# Changing a minibinder against the anti-CBASS protein Acb1

Target, Acb1: MHKQQNNGTYAAVKFTAATLDMLQDMQRELQLFEPVPRDKLHSTICFSRVNIPYAAINESRFIGTTGELEIFEHNGKRALVLLLESDYLKERHKYSRILGATYDFDEYRPHITLAYDIGARAKPGYHTRGLPVEISHEYSEDLDLNWKP

Starting minibinder, 93 residues: NRRERNDEVAEELRKILKKFMDDVKDGLARLETLTREEFNEVVERFVEIYLKYSEEIEENEELKEMFEKARDMVNELFRKLQEKERRERRRRR

Predicted complex (target, then binder):
């Protein structure tokens, strides 16, 4: 029997408590119906269909500042995301690309999803730019891309 | 002369990539003693080569192919290291 390991790579950052508090304050002020829970708040660096040797940096650091709110539409859902102004995340994404990571979209836009679906609600006009963002660490894990036949 | 300078940089990069690939082969030959930290250093060197020579790599098909072969070798070493680490976890039980 042939068991072919066909895994991709996922890498992301988690935030410090202070940054999580700021994000949850923002979610509350925006009155989001189903906000992403505190323990699920993250920002993706790499979602690759090819397994790569991503070495996650397990160190706390400031990575930049918050940017504008945007709506990312996918599969009929309108996610509210907070864009990030972060050279760090862009360079870490580039690091993964150098190692051969794939990326399904044309442009890497660092962001934090605040809610996965805001329905028909218009993008809020709340000012979100310029708040410091501090991560607690990066993490990486294998993705099983061929799990279901 | 920009053309002569470009040829010199290309030859320098070719030598760097060839030496790097030889070092990766040495890592594979020493797989049973290779640590994750030593492997991470190999990956860092690989990334540094790209960052320093990215224009030359992207503009020259031969150099791009060599770079991609080096990447494939790094990724093969990575897969074998992961297999070794899984075997070692099983033996410790």
């Amino acid at each position: 029997m042939h068991k072919q390991q066909n895994n991709g790579t996922y890498a992301a950052v988690k935030f410090t408590a202070a940054t999580l508090d700021m994000l949850q304050d923002m979610q509350r002020e925006l009155q989001l119906f189903e906000p992403v829970p505190r323990d699920k708040l993250h920002s993706t660096i790499c979602f690759s269909r090819v397994n790569i040797p991503y070495a996650a940096i397990n160190e706390s650091r400031f990575i930049g500042t918050t940017g504008e709110l945007e709506i990312f539409e996918h599969n009929g859902k309108r996610a509210l995301v907070l864009l990030l102004e972060s050279d760090y995340l862009k360079e870490r994404h580039k690091y993964s690309r150098i190692l051969g990571a794939t990326y399904d979209f044309d442009e890497y836009r660092p962001h934090i999803t605040l809610a996965y679906d805001i329905g028909a609600r218009a993008k809020p006009g709340y000012h979100t730019r310029g708040l410091p963002v501090e991560i607690s660490h990066e993490y990486s894990e294998d993705l099983d891309l061929n799990w279901k036949p | 002369n920009r053309r002569e300078r470009n040829d010199e940089v290309a030859e320098e990069l070719r030598k760097i990539l060839k030496k790097f690939m030889d070092d990766v082969k040495d890592g594979l030959a020493r797989l049973e003693t290779l640590t994750r930290e030593e492997f991470n250093e190999v990956v860092e060197r690989f990334v540094e080569i790209y960052l320093k020579y990215s224009e030359e790599i992207e503009e020259n098909e031969e150099l791009k192919e060599m770079f991609e072969k080096a990447r494939d070798m790094v990724n093969e070493l990575f897969r074998k290291l992961q297999e070794k680490e899984r075997r070692e976890r099983r033996r410790r039980r």

The site on Acb1 combined a helical patch (K94, Y95, I98, L99), loop residues (Q4, N51, I52, P53, A55, G100) and the strand residue D142. The binder faced it with helices 2 and 3. All structures and outcomes below are computed predictions, untested by experiment.

## Step 1: N1→S/V43→P/E68→L

V43, in helix 2, lay against the target's P53 and L99, while N1 and E68 had no lasting contact. The triple change was predicted to help binding and became the working design. P43 kept both partners, although F46 left the target's L99. Proline's compact ring may suit this spot, but the contacts did not explain the gain.

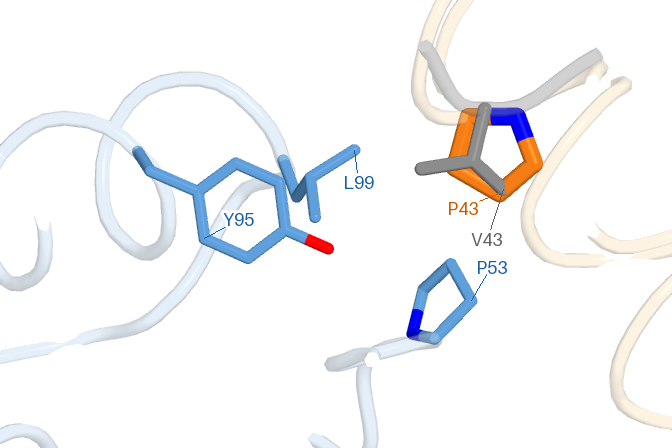
V43→P beside P53, Y95 and L99, with the old side chain gray, the new one orange and target residues blue. Dashes in these pictures mark polar contacts in a single prediction; the discussion ignores those that don't recur across predictions.

## Step 2: F46→I/R71→H

F46 now rested on the target's I98, and R71, in helix 3, on its L99 and G100. The variant was dropped, with far worse predicted binding. No reliable pose emerged; perhaps the shorter side chains could not span the interface.

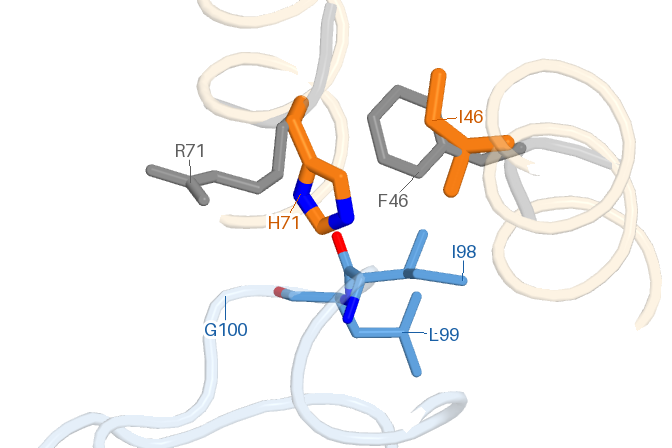
F46→I/R71→H laid onto the earlier pose, near target I98, L99 and G100.

## Step 3: V74→W/F78→L

In helix 3, V74 grazed the target's P53, and F78 covered its I52 and P53. V74→W/F78→L sharply weakened predicted binding and was discarded. The binder could not be placed with confidence, so crowding by tryptophan and loss of the phenyl ring were only possible explanations.

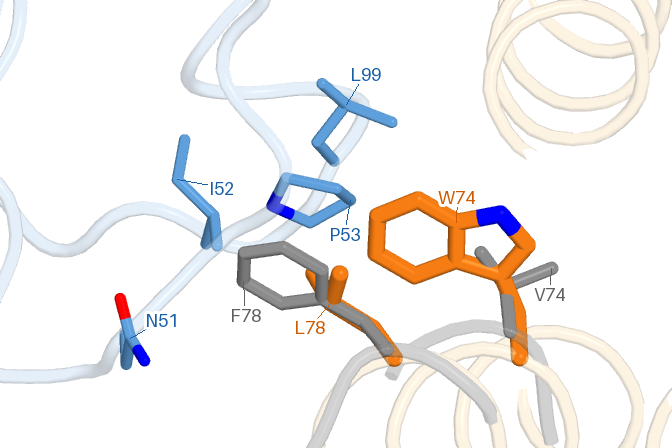
V74→W/F78→L laid onto the earlier pose, near target N51, I52, P53 and L99.

## Step 4: F20→L/E44→N

E44, in helix 2, hydrogen-bonded to the target's Y95; F20, in helix 1, had no stable contact. The double change helped modelled binding and was carried forward. N44 kept the bond and N40 gained contact with the target's A55, while N75 and Q82 lost hydrogen bonds to its L99 backbone and N51, respectively. The shorter amide may have let helix 2 settle closer, though L20 could also have contributed.

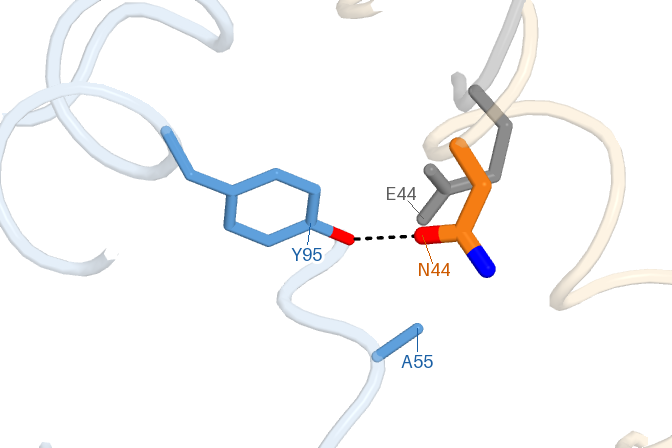
E44→N beside target A55 and Y95.

## Step 5: N75→T/F78→K/L81→F

N75 brushed the target's P53 and L99, F78 covered its I52 and P53, and L81 had no lasting contact. The variant brought no predicted gain or loss and was not kept. K78 lay along the target's P53, hydrogen-bonded to its N51 and I52 backbone, and formed a salt bridge with its D142. V74 gained packing, but F39 and L51 lost some. The cost of stripping water from lysine may have offset the new bonds.

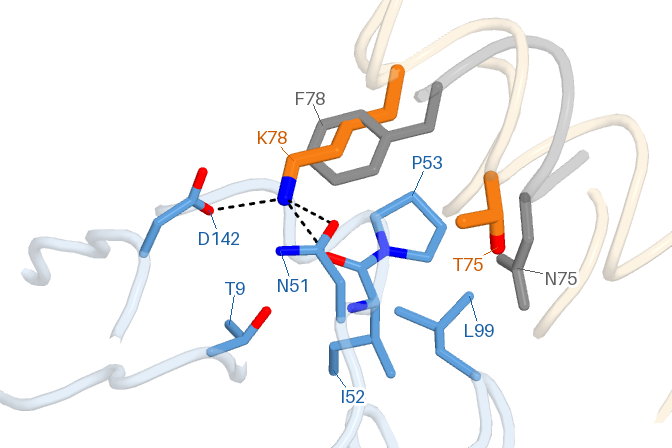
N75→T/F78→K among target N51, I52, P53, L99 and D142.

## Step 6: N75→T/E76→D/F78→K

The same two changes beside the target's P53 came with one at E76, which had no steady partner. They left predicted binding about the same, and the working design stood. K78 made the same bonds, and L51 again lost the target's K94. Polar contacts apparently could replace aromatic packing without bettering it.

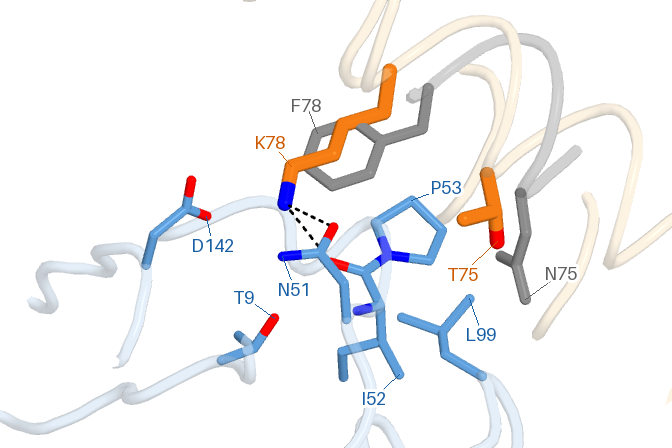
N75→T/F78→K near target T9, N51, I52, P53 and D142.

## Step 7: P43→V/R79→H

P43 sat against the target's P53 and L99, and R79 skimmed its Q4. This change hurt predicted binding badly and was rejected. V43 retained both partners and H79 grazed the target's N51, but N44 lost its bond to Y95. Together with step 1, this suggested that proline helps position helix 2.

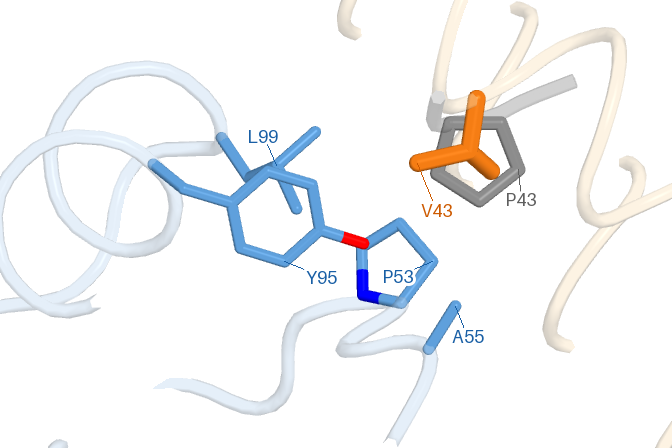
P43→V beside target P53, A55, Y95 and L99.

## Step 8: P43→F/E83→W/R86→Y

P43 contacted the target's P53 and L99, while E83 and R86 lightly touched its Q4 and D142, respectively. The variant was dropped, being expected to bind far worse. It had no dependable pose. Phenylalanine may have been too large for position 43, but any of the new aromatics could have been responsible.

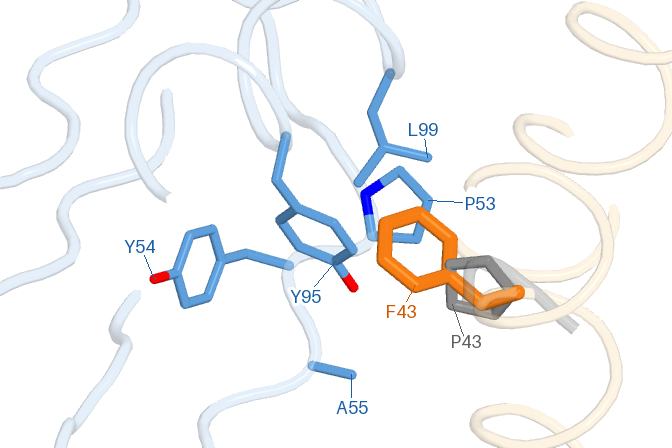
P43→F laid onto the earlier pose, near target P53, Y54, A55, Y95 and L99.

## Step 9: E61→P/N75→T

E61, in helix 3, had no stable contact, and N75 just reached the target's P53 and L99. E61→P/N75→T had essentially no effect on computed binding and was set aside. T75 grazed the target's N51 and P53, and V74 settled against that proline. Position 75 seemed tolerant.

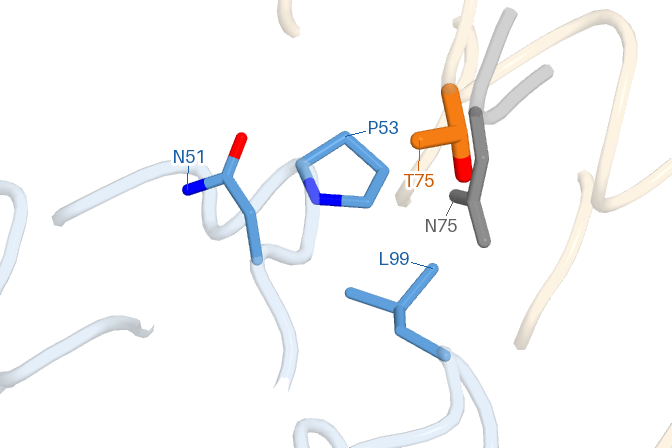
N75→T beside target N51, P53 and L99.

## Step 10: F78→L/R87→Y

F78 spanned the target's I52 and P53; R87 had no regular partner. The change greatly hurt predicted binding and was not adopted. L78 held P53 but lost I52, and Y87 found no lasting contact. As in step 3, leucine may have offered too little surface to replace the ring.

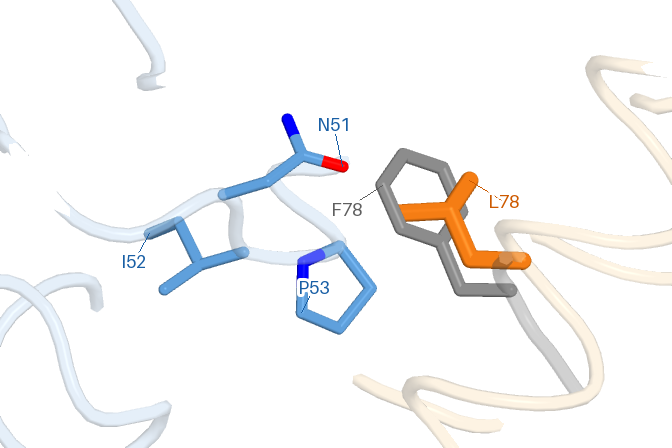
F78→L beside target N51, I52 and P53.

## Step 11: N44→E/F67→Y/F78→D

N44 bonded to the target's Y95, F67 brushed its I98, and F78 covered its I52 and P53. The variant was dropped for much poorer modelled binding. Y67 and Q82 gained hydrogen bonds to the target's I98 backbone and N51. However, E44 lost the target's Y95, D78 its I52, N40 its A55, P43 its L99 and Q82 its D142. A carboxylate probably suited the nonpolar loop surface poorly, though its effect was not isolated.

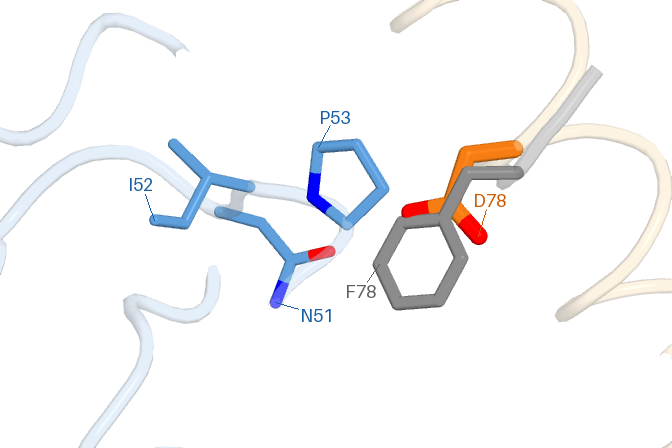
F78→D beside target N51, I52 and P53.

## Step 12: R71→Y/R86→K/R87→S

R71 lay across the target's L99 and G100, R86 skimmed its D142, and R87 had no steady contact. The trio strongly weakened predicted binding and was discarded. Y71 met the target's L99 and hydrogen-bonded to its backbone, and K86 formed a salt bridge with its D142. Yet the binder shifted, and F39, F46 and L51 lost packing. The rigid ring may have levered helix 2 away.

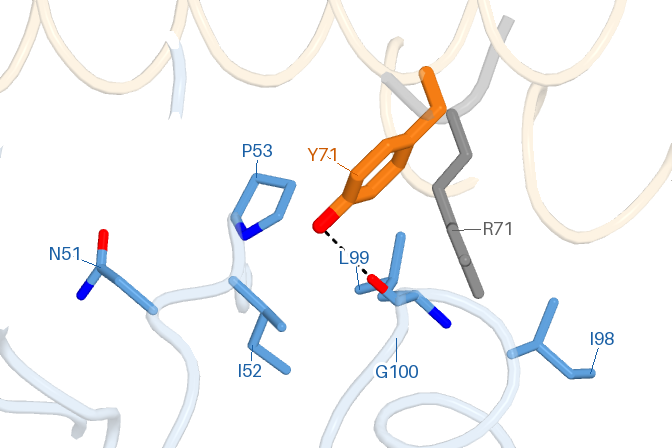
R71→Y near target P53, I98, L99 and G100.

## Step 13: F46→L/R71→E/Q82→N

F46 pressed on the target's I98, R71 lay on its L99 and G100, and Q82 hydrogen-bonded to its D142. The change was computed to hurt binding severely and was rejected. All three replacements made only glancing contacts, plausibly because each was shorter.

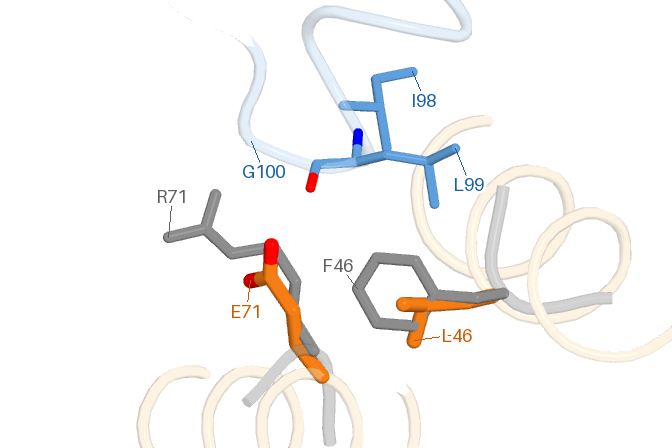
F46→L/R71→E beside target I98, L99 and G100.

## Step 14: N44→F/E83→L

N44 held the bond to the target's Y95, and E83 grazed its Q4. The variant was dropped, as it was predicted to bind far worse. L83 brushed the target's Q5, and F44 had no lasting contact. Losing the Y95 bond, as in steps 7 and 11, was a likely cause.

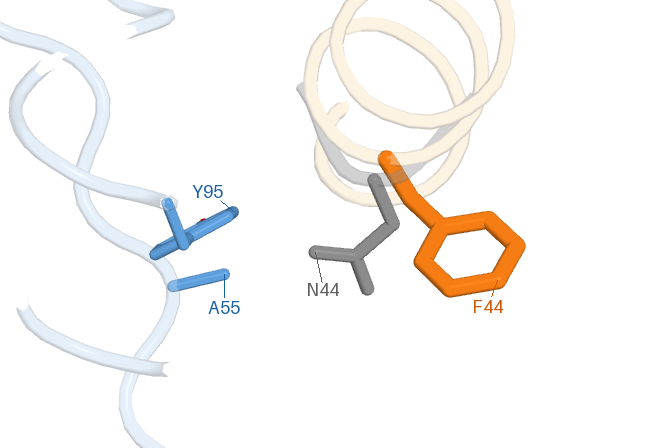
N44→F beside target A55 and Y95.

## Step 15: N75→V/R79→H

N75 lightly touched the target's P53 and L99, and R79 its Q4. N75→V/R79→H left expected binding about level and was not kept, although V75 nestled against the target's P53 and H79 hydrogen-bonded to its N51. Tolerance of H79 here pointed to P43→V as the likelier culprit in step 7.

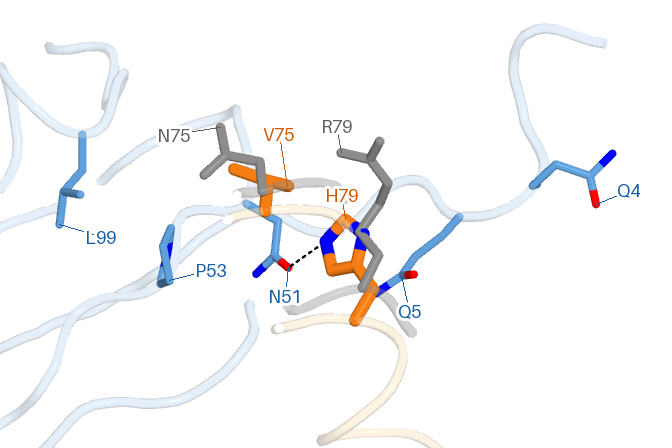
N75→V/R79→H near target Q4, Q5, N51, P53 and L99.

## The resulting design and what Acb1 asks of a binder

The best design came from step 4. It carried N1→S/F20→L/V43→P/E44→N/E68→L and was predicted to bind far better than the start, with a confidently modelled interface.

Final sequence: SRRERNDEVAEELRKILKKLMDDVKDGLARLETLTREEFNEVPNRFVEIYLKYSEEIEENEELKEMFLKARDMVNELFRKLQEKERRERRRRR

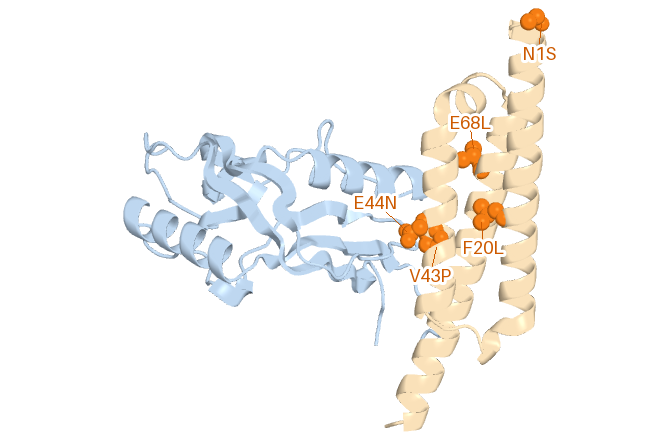
The final complex, with the target pale blue, the binder pale orange and changed side chains as orange spheres.

The predictions favored a largely nonpolar helix 2, with F46, V47, Y50 and L51 around the target's I98, F39 on its P53 and N40 on its A55. They preferred proline at binder position 43 and a short amide at 44, bonded to the target's Y95, though neither was tested alone.

On helix 3, they favored a long arginine at 71 over the target's L99 and G100, phenylalanine at 78 over its I52 and P53, and glutamine at 82 reaching its D142. Lysine was a comparable alternative at 78, and position 75 accepted threonine or valine.

They disfavored variants with smaller side chains at 46, replacements for R71, leucine or aspartate at 78, or phenylalanine at 43 or 44. Extra hydrogen bonds and salt bridges brought no predicted gain when helix 2 lost packing along the way.